The target is a bacterial YdhG-like domain-containing protein: MKESAYKEVQVFIEKLGNTDSVKHQIIEASRRLVFENYPNAAERMMYGGILFSLEEDFGGVFAYKNHVSFEFSIGYQFNDPEKLLEGNGKYRRHVKIRCLDEVKTKKLDFFVKQAQMDDQ

Starting nanobody (each chain is numbered sequentially): EVKLVESGGGLVQPGGSLRLSCAASGFTYPVDLDGWYRQTPGKQRDLVADIFSGGRTIYGDSVKGRFTISRDNTKNTVYLQMNSLKPEDTAVYYCAREVRIGGEYEKYWGQGTQVTVSS

Co-folded model of the target and the binder:
Amino acid sequence: MKESAYKEVQVFIEKLGNTDSVKHQIIEASRRLVFENYPNAAERMMYGGILFSLEEDFGGVFAYKNHVSFEFSIGYQFNDPEKLLEGNGKYRRHVKIRCLDEVKTKKLDFFVKQAQMDDQ
Amino acid sequence: EVKLVESGGGLVQPGGSLRLSCAASGFTYPVDLDGWYRQTPGKQRDLVADIFSGGRTIYGDSVKGRFTISRDNTKNTVYLQMNSLKPEDTAVYYCAREVRIGGEYEKYWGQGTQVTVSS
């Protein structure tokens, strides 16, 4: 995935690519997973990161000093048999990703697929 | 200094309506979640309604269909419209706000406003 259709997101991605290659790779891999699962998702800049939505916001990817976090708005509902999700908030859960390999080993795709599950 | 101030509480008859307001001031960090909670003596604070910064809402089961949370960002004010009020809705109502600070969240509370539903 090379470009975002959203100007502010594209500017952010290009700037990150010039300043932190590892975080850039992680964020691009995360965006790929989102759009492979949800081709009609929108993205926008919020909280210094990228927020993803369909009818409602469902998650986002954020570059921090020592890691990238992928956050899920309603992650408290997710099936997580390996207990990979972090966060003690009421609704949000996240995974912290420190290298590209962790996109797979922390099962990001497994959780992204749950972001738009039918609820009760 | 950050501040949340509730208003609009009072005494109302069963079946009546009230609108609570929560005026926020002094916040410099991005808001993530605003909400209304209620508490009766000797019990924990119960969720009434939450509203995410993006507009998604979540309601407590006992108030679904009767209460509506909304937010006016231009006035930095959160509202709770309470319709079809019942005696069991009697409580102190608190507004709450969570702000995002560098990947962490801090929660703030108002001082509360009393709602009494009685004939």

Every structure and outcome here is computed, and none rests on a binding measurement.

Problem 1. The first parent, or best design so far, is the starting binder. Its L33 in CDR1 rests against target Y91, while G54 in CDR2 grazes target R44 and D57. What do L33V and G54P do together?

Solution. Predicted affinity decreases, so the parent stays. The variant cannot be placed reliably on the target. Valine may fall short of Y91, or proline may strain the loop, but the pair does not separate these effects.

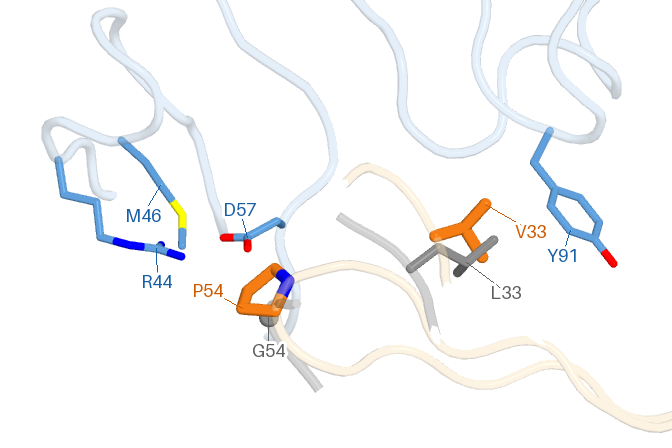
L33V and G54P near target R44, M46, D57 and Y91, with old side chains gray, new ones orange and target residues blue. In every panel, a dashed line is a polar contact in that particular model; the description keeps to bonds found in a majority of the models.

Problem 2. Binder I58 in CDR2 also lies against target Y91. How does I58Y fare?

Solution. Predicted affinity decreases sharply, and the replacement is dropped. No dependable pose emerges, though a plausible reason is that the larger ring crowds the space around Y91.

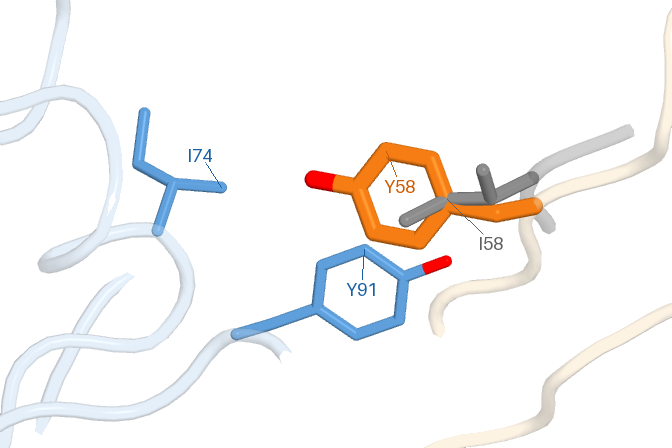
I58Y with target I74 and Y91.

Problem 3. In CDR3, binder G103 only brushes target Y64. What follows from G103E?

Solution. A large increase in predicted affinity makes this the new parent. E103 sits against target Y64, H67 and H94, hydrogen-bonds to H67, S69 and H94, and forms a salt bridge with K96. These strand residues offer hydrogen-bond donors beside a positive charge, which likely suits a carboxylate.

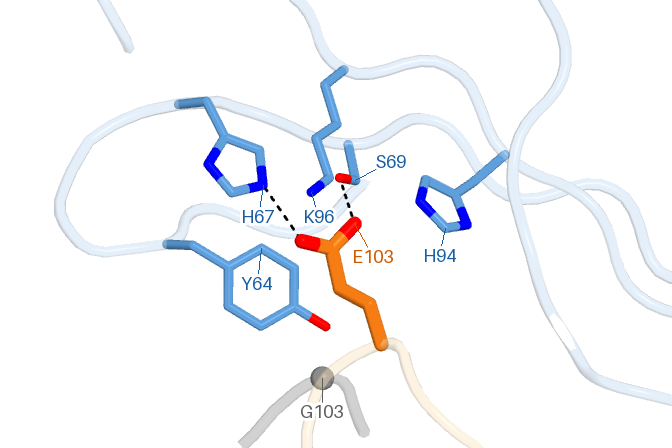
G103E with target Y64, H67, S69, H94 and K96.

Problem 4. Binder L33 touches target K90 and Y91, and binder F52 touches Y91 and R92. What is the effect of L33D with F52V?

Solution. The pair greatly decreases predicted affinity and is set aside. D33 forms a salt bridge with K90 but no longer meets Y91, and V52 has no lasting contact. Binder Y105 newly touches target N88. The gains probably cannot repay the lost hydrophobic cover around Y91.

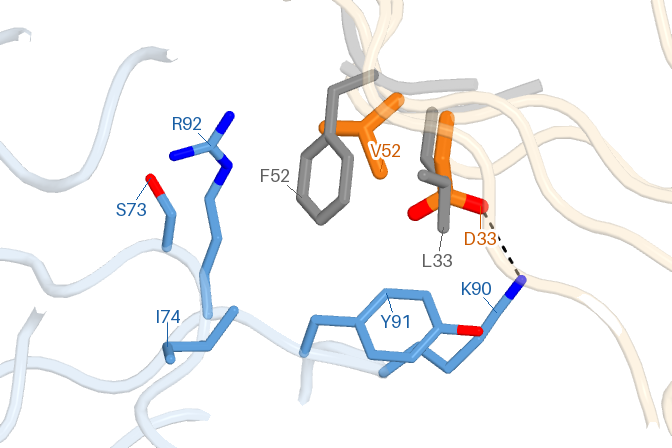
L33D and F52V with target S73, I74, K90, Y91 and R92.

Problem 5. Binder E104 in CDR3 leans on target N88 and hydrogen-bonds to it. What does E104D do?

Solution. Predicted affinity is about unchanged, and the parent keeps E104. The shorter aspartate scarcely reaches N88, which suggests that this side-chain contact contributes little.

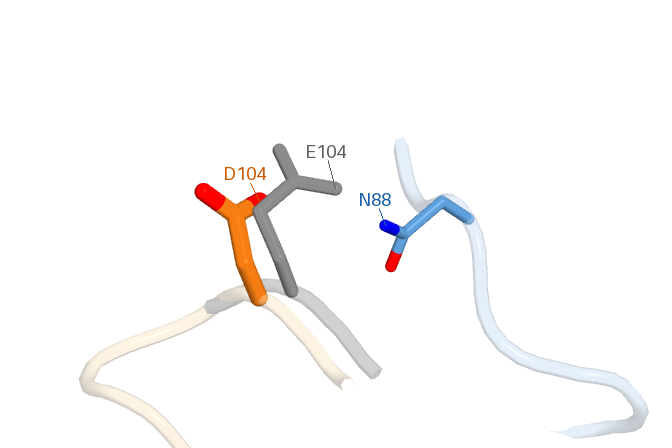
E104D beside target N88.

Problem 6. Binder Y105 in CDR3 hydrogen-bonds to target E71, lies against G89 and R92, and bonds through its backbone to N88. How does Y105F compare?

Solution. Predicted affinity increases, and F105 joins the parent. It keeps the contacts with N88, G89 and R92, but the E71 bond goes with the hydroxyl, and binder E104 loses its bond to N88. The contacts alone do not explain the gain.

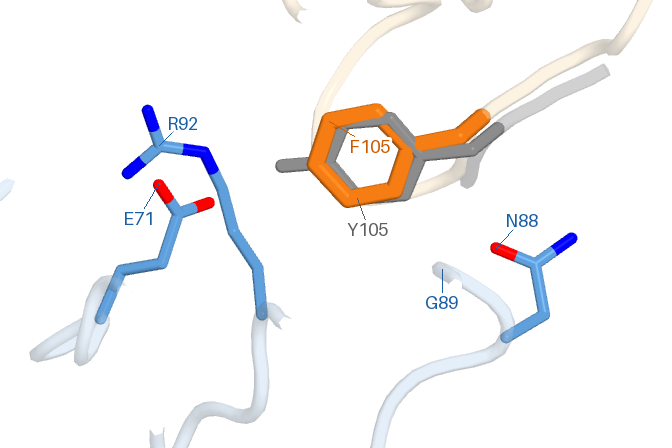
Y105F with target E71, N88, G89 and R92.

Problem 7. Binder E103 engages target Y64, H67, S69, H94 and K96, while its neighbor E104 touches target N88. What happens with E103P and E104Q?

Solution. There is a steep decrease in predicted affinity, so neither is kept. P103 touches only Y64, and Q104 has no stable partner. Binder F105 loses its contacts with target N88 and G89, and binder R56 its bond to target D57. Losing the polar network at 103 is a likely cause, though this round does not isolate it.

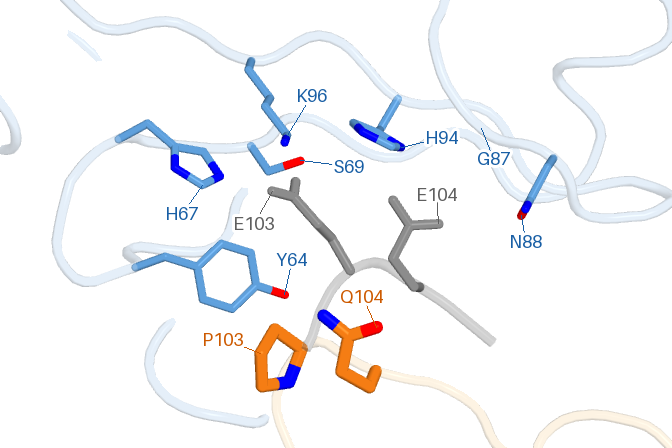
E103P and E104Q with target Y64, H67, S69, N88, H94 and K96.

Problem 8. Binder R100 in CDR3 rests on target Y47 and forms a salt bridge with E71, close to the like charge of R92. What comes of R100K?

Solution. Predicted affinity decreases, so arginine stays. Lysine keeps the salt bridge and hydrogen-bonds to target Y64, but leaves Y47. Binder D32 no longer presses against R92, and binder E103 now lies near the negative E71. Arginine's broad, flat end seems to supply a fit that charge alone does not.

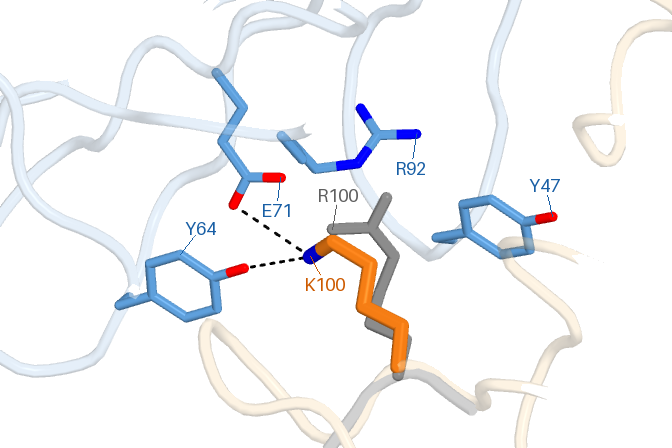
R100K with target Y47, Y64, E71 and R92.

Problem 9. The parent's E103 touches target Y64 and bonds to H67, S69, H94 and K96. What does E103P do alone?

Solution. Predicted affinity again decreases greatly, and the parent stands. Proline retains only the Y64 contact. Binder D32, S53 and R56 also lose contacts, while binder L47 gains one with target K90. This replacement suffices for a large loss without E104Q, probably because the carboxylate is gone.

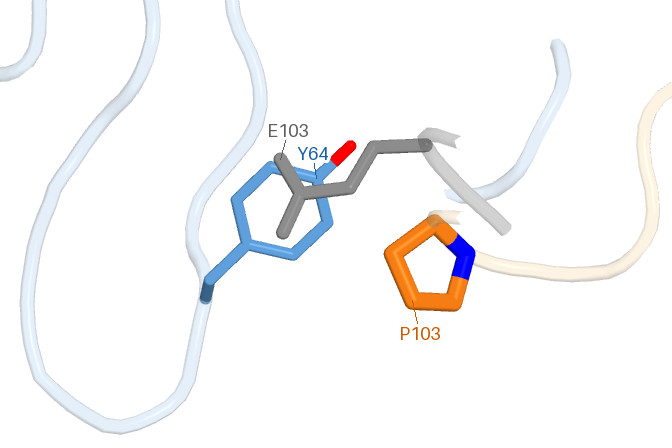
E103P beside target Y64, with the old binder laid onto the new pose.

Problem 10. Binder R100 meets target Y47 and E71, and binder E103 bonds to target H67, S69, H94 and K96. How do R100K and E103Y fare together?

Solution. They decrease predicted affinity sharply and are discarded. K100 bonds to target Y64 and E71 as before. Y103 lies against H67, H94 and K96, but a hydrogen bond to K96 replaces glutamate's network, and binder E104 leaves target N88. The loss exceeds that from R100K alone, suggesting that a ring cannot stand in for the acid.

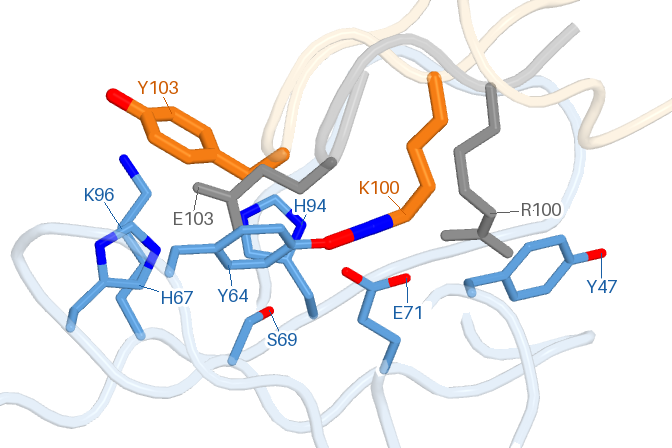
R100K and E103Y with target Y47, Y64, H67, S69, E71, H94 and K96.

Problem 11. Binder R56 in CDR2 touches target E56 and bonds to the D57 backbone, while binder F105 meets target N88, G89 and R92. What results from R56H with F105K?

Solution. The decrease in predicted affinity is large, leaving the parent in place. H56 hydrogen-bonds to E56 but loses D57. K105 still touches G89 and R92 but loses its backbone bond to N88. Its positive charge may be repelled by R92, although either replacement could be responsible.

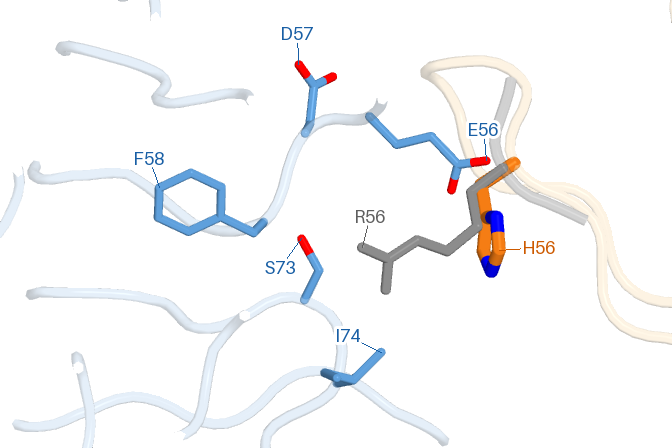
R56H with target E56, D57, F58, S73 and I74.

Problem 12. Binder D50 in CDR2 forms a salt bridge with target K90, and both touches and hydrogen-bonds to Y91. What does D50G do?

Solution. Predicted affinity decreases steeply, and D50 is retained. The variant's pose is uncertain, but glycine has no side chain to hold either loop residue, which likely explains the loss.

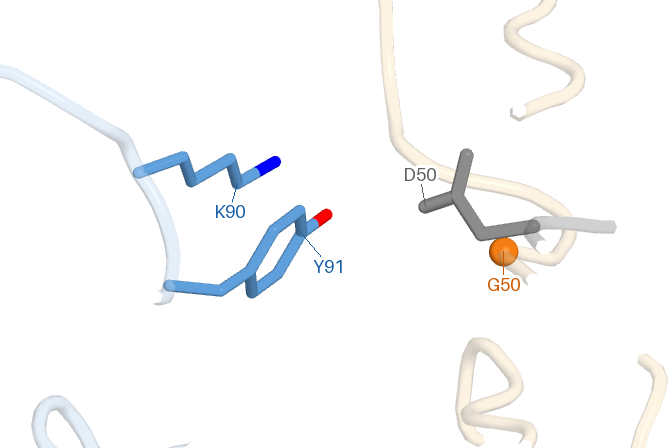
D50G with target K90 and Y91.

Problem 13. Binder E103 spans target Y64, H67, S69, H94 and K96. How does E103G affect the current parent?

Solution. Glycine brings a large decrease in predicted affinity and is not adopted. It merely skims Y64 and H94, while binder D32 and F105 lose close contact with target R92 and G89, respectively. This mirrors round 3 and again points to the carboxylate network.

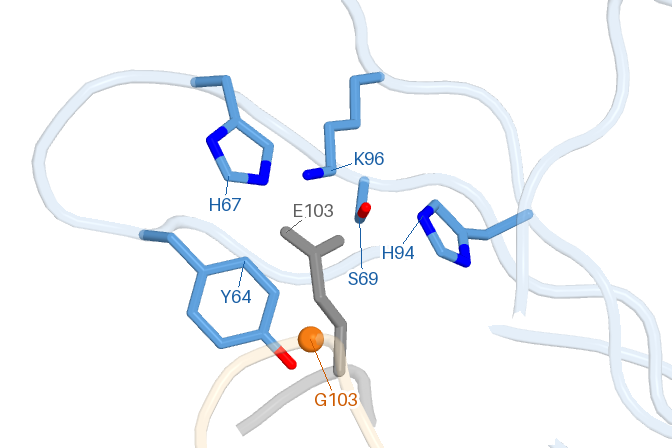
E103G with target Y64, H67, S69, H94 and K96.

Problem 14. Binder G54 lightly touches target D57, and binder F105 lies against target G89 and R92, with a backbone bond to N88. What follows from G54D with F105D?

Solution. Predicted affinity increases, and both replacements enter the parent. D105 keeps N88 and G89 and forms a salt bridge with R92. D54 bonds to the D57 backbone despite their like charges. Binder R56 gains a salt bridge with target E56, while binder S53 and E103 each lose a hydrogen bond. Better charge pairing may explain the gain, but neither replacement can be credited alone.

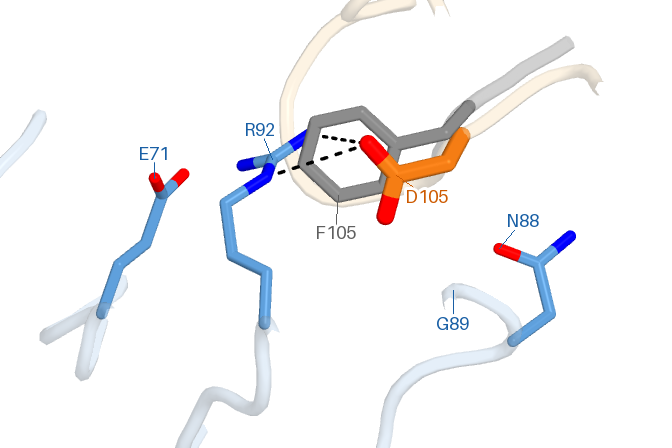
F105D with target E71, N88, G89 and R92.

Problem 15. Binder R100 now lies against target Y47 and R92 and still pairs with E71. What is the effect of R100H?

Solution. Predicted affinity decreases greatly, so R100 remains. No trustworthy pose is available. Histidine is shorter and mostly uncharged, so it probably loses the salt bridge that even lysine preserves.

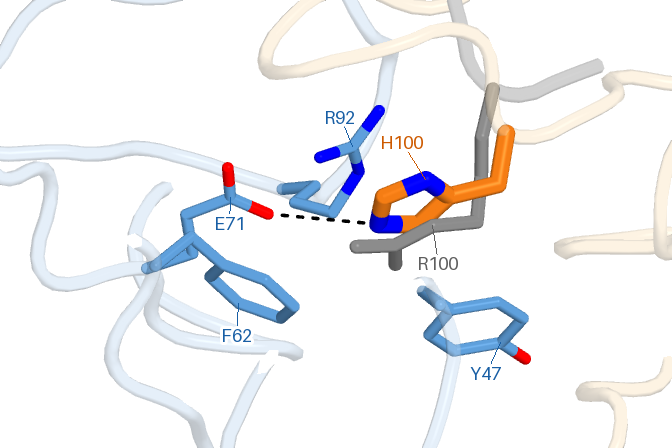
R100H with target Y47, F62, E71 and R92.

Problem 16. Binder F52 in CDR2 nestles against target I74 and Y91. How does F52Y compare?

Solution. The replacement sharply decreases predicted affinity and is rejected. With no reliable placement, the cause is uncertain, but the added hydroxyl may clash or be buried without a partner.

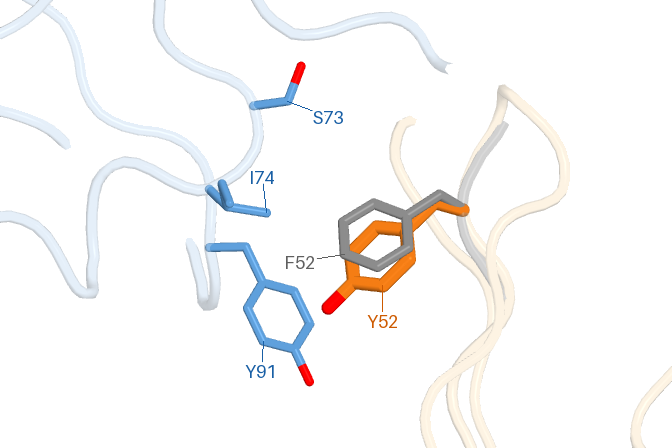
F52Y with target S73, I74 and Y91, the variant laid onto the parent's pose.

Problem 17. Binder D50 holds target K90 and Y91, while binder E104 contacts target N88 and bonds through its own backbone to R92. What do D50F and E104N do?

Solution. Predicted affinity decreases by a wide margin, and the parent is kept. The modelled complex is too uncertain to read. Given round 12, losing the acid at 50 is the likelier cause, though E104N is not tested alone.

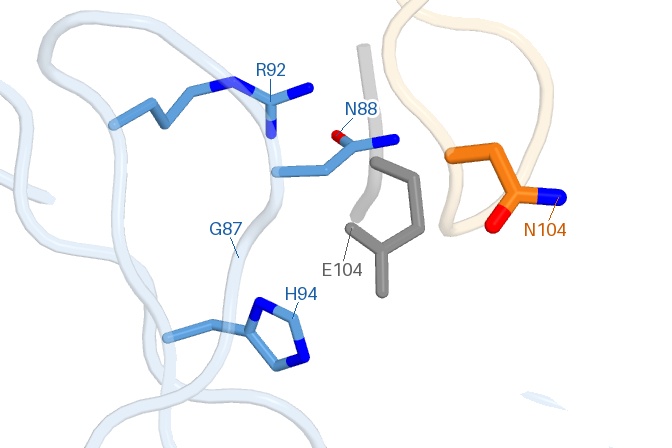
E104N with target G87, N88, R92 and H94, the variant laid onto the parent's pose.

Problem 18. Binder V31 in CDR1 has no persistent target contact in this parent. What happens with V31I?

Solution. Predicted affinity holds roughly level, and V31 stays. Isoleucine only grazes target Y47, apparently too lightly to matter.

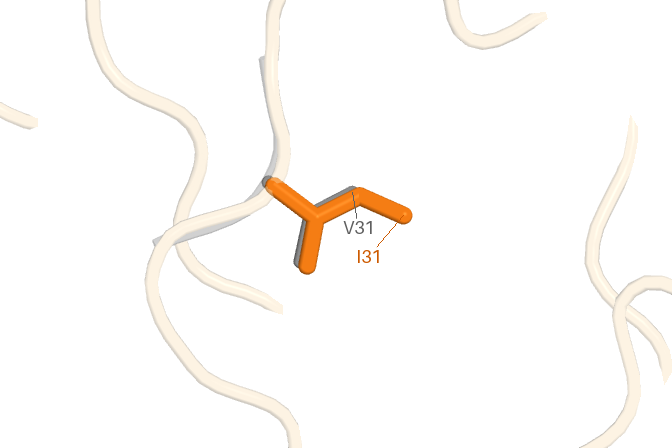
V31I, with no target residue close enough to be drawn.

The best design comes from round 14. It carries G54D, G103E and Y105D relative to the start, with much higher predicted affinity and a confidently modelled interface: EVKLVESGGGLVQPGGSLRLSCAASGFTYPVDLDGWYRQTPGKQRDLVADIFSDGRTIYGDSVKGRFTISRDNTKNTVYLQMNSLKPEDTAVYYCAREVRIGEEDEKYWGQGTQVTVSS

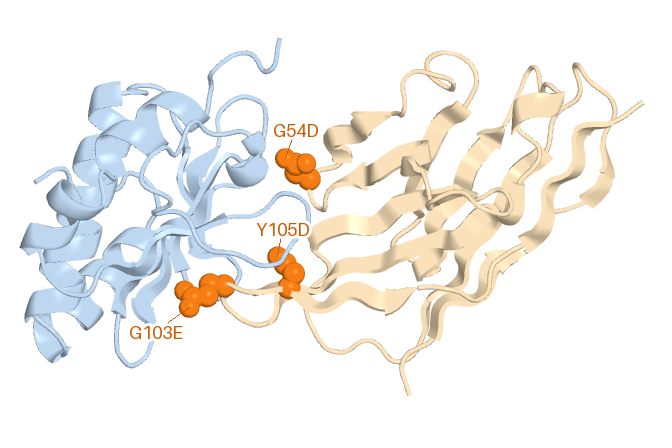
The final complex, with the target pale blue, the binder pale orange and side chains that differ from the start as orange spheres.

The predictions favor a binder with glutamate at 103, reaching target H67, S69 and K96 beside Y64 and H94. They favor aspartate at 50 for target K90 and Y91, with the binder's hydrophobic L33, F52 and I58 gathered around Y91, and arginine at 100 for target Y47 and E71. Aspartates at 54 and 105 are favored as a pair, meeting the target's D57 backbone and R92, while positions 31 and 104 tolerate the conservative replacements V31I and E104D.

The predictions argue against removing the acid at 50 or 103, placing tyrosine at 52 or 58, or shortening binder R100 to lysine or histidine. Less certainly, since the evidence comes from paired replacements, they also disfavor smaller side chains at 33 and 52 and a positive charge at 105.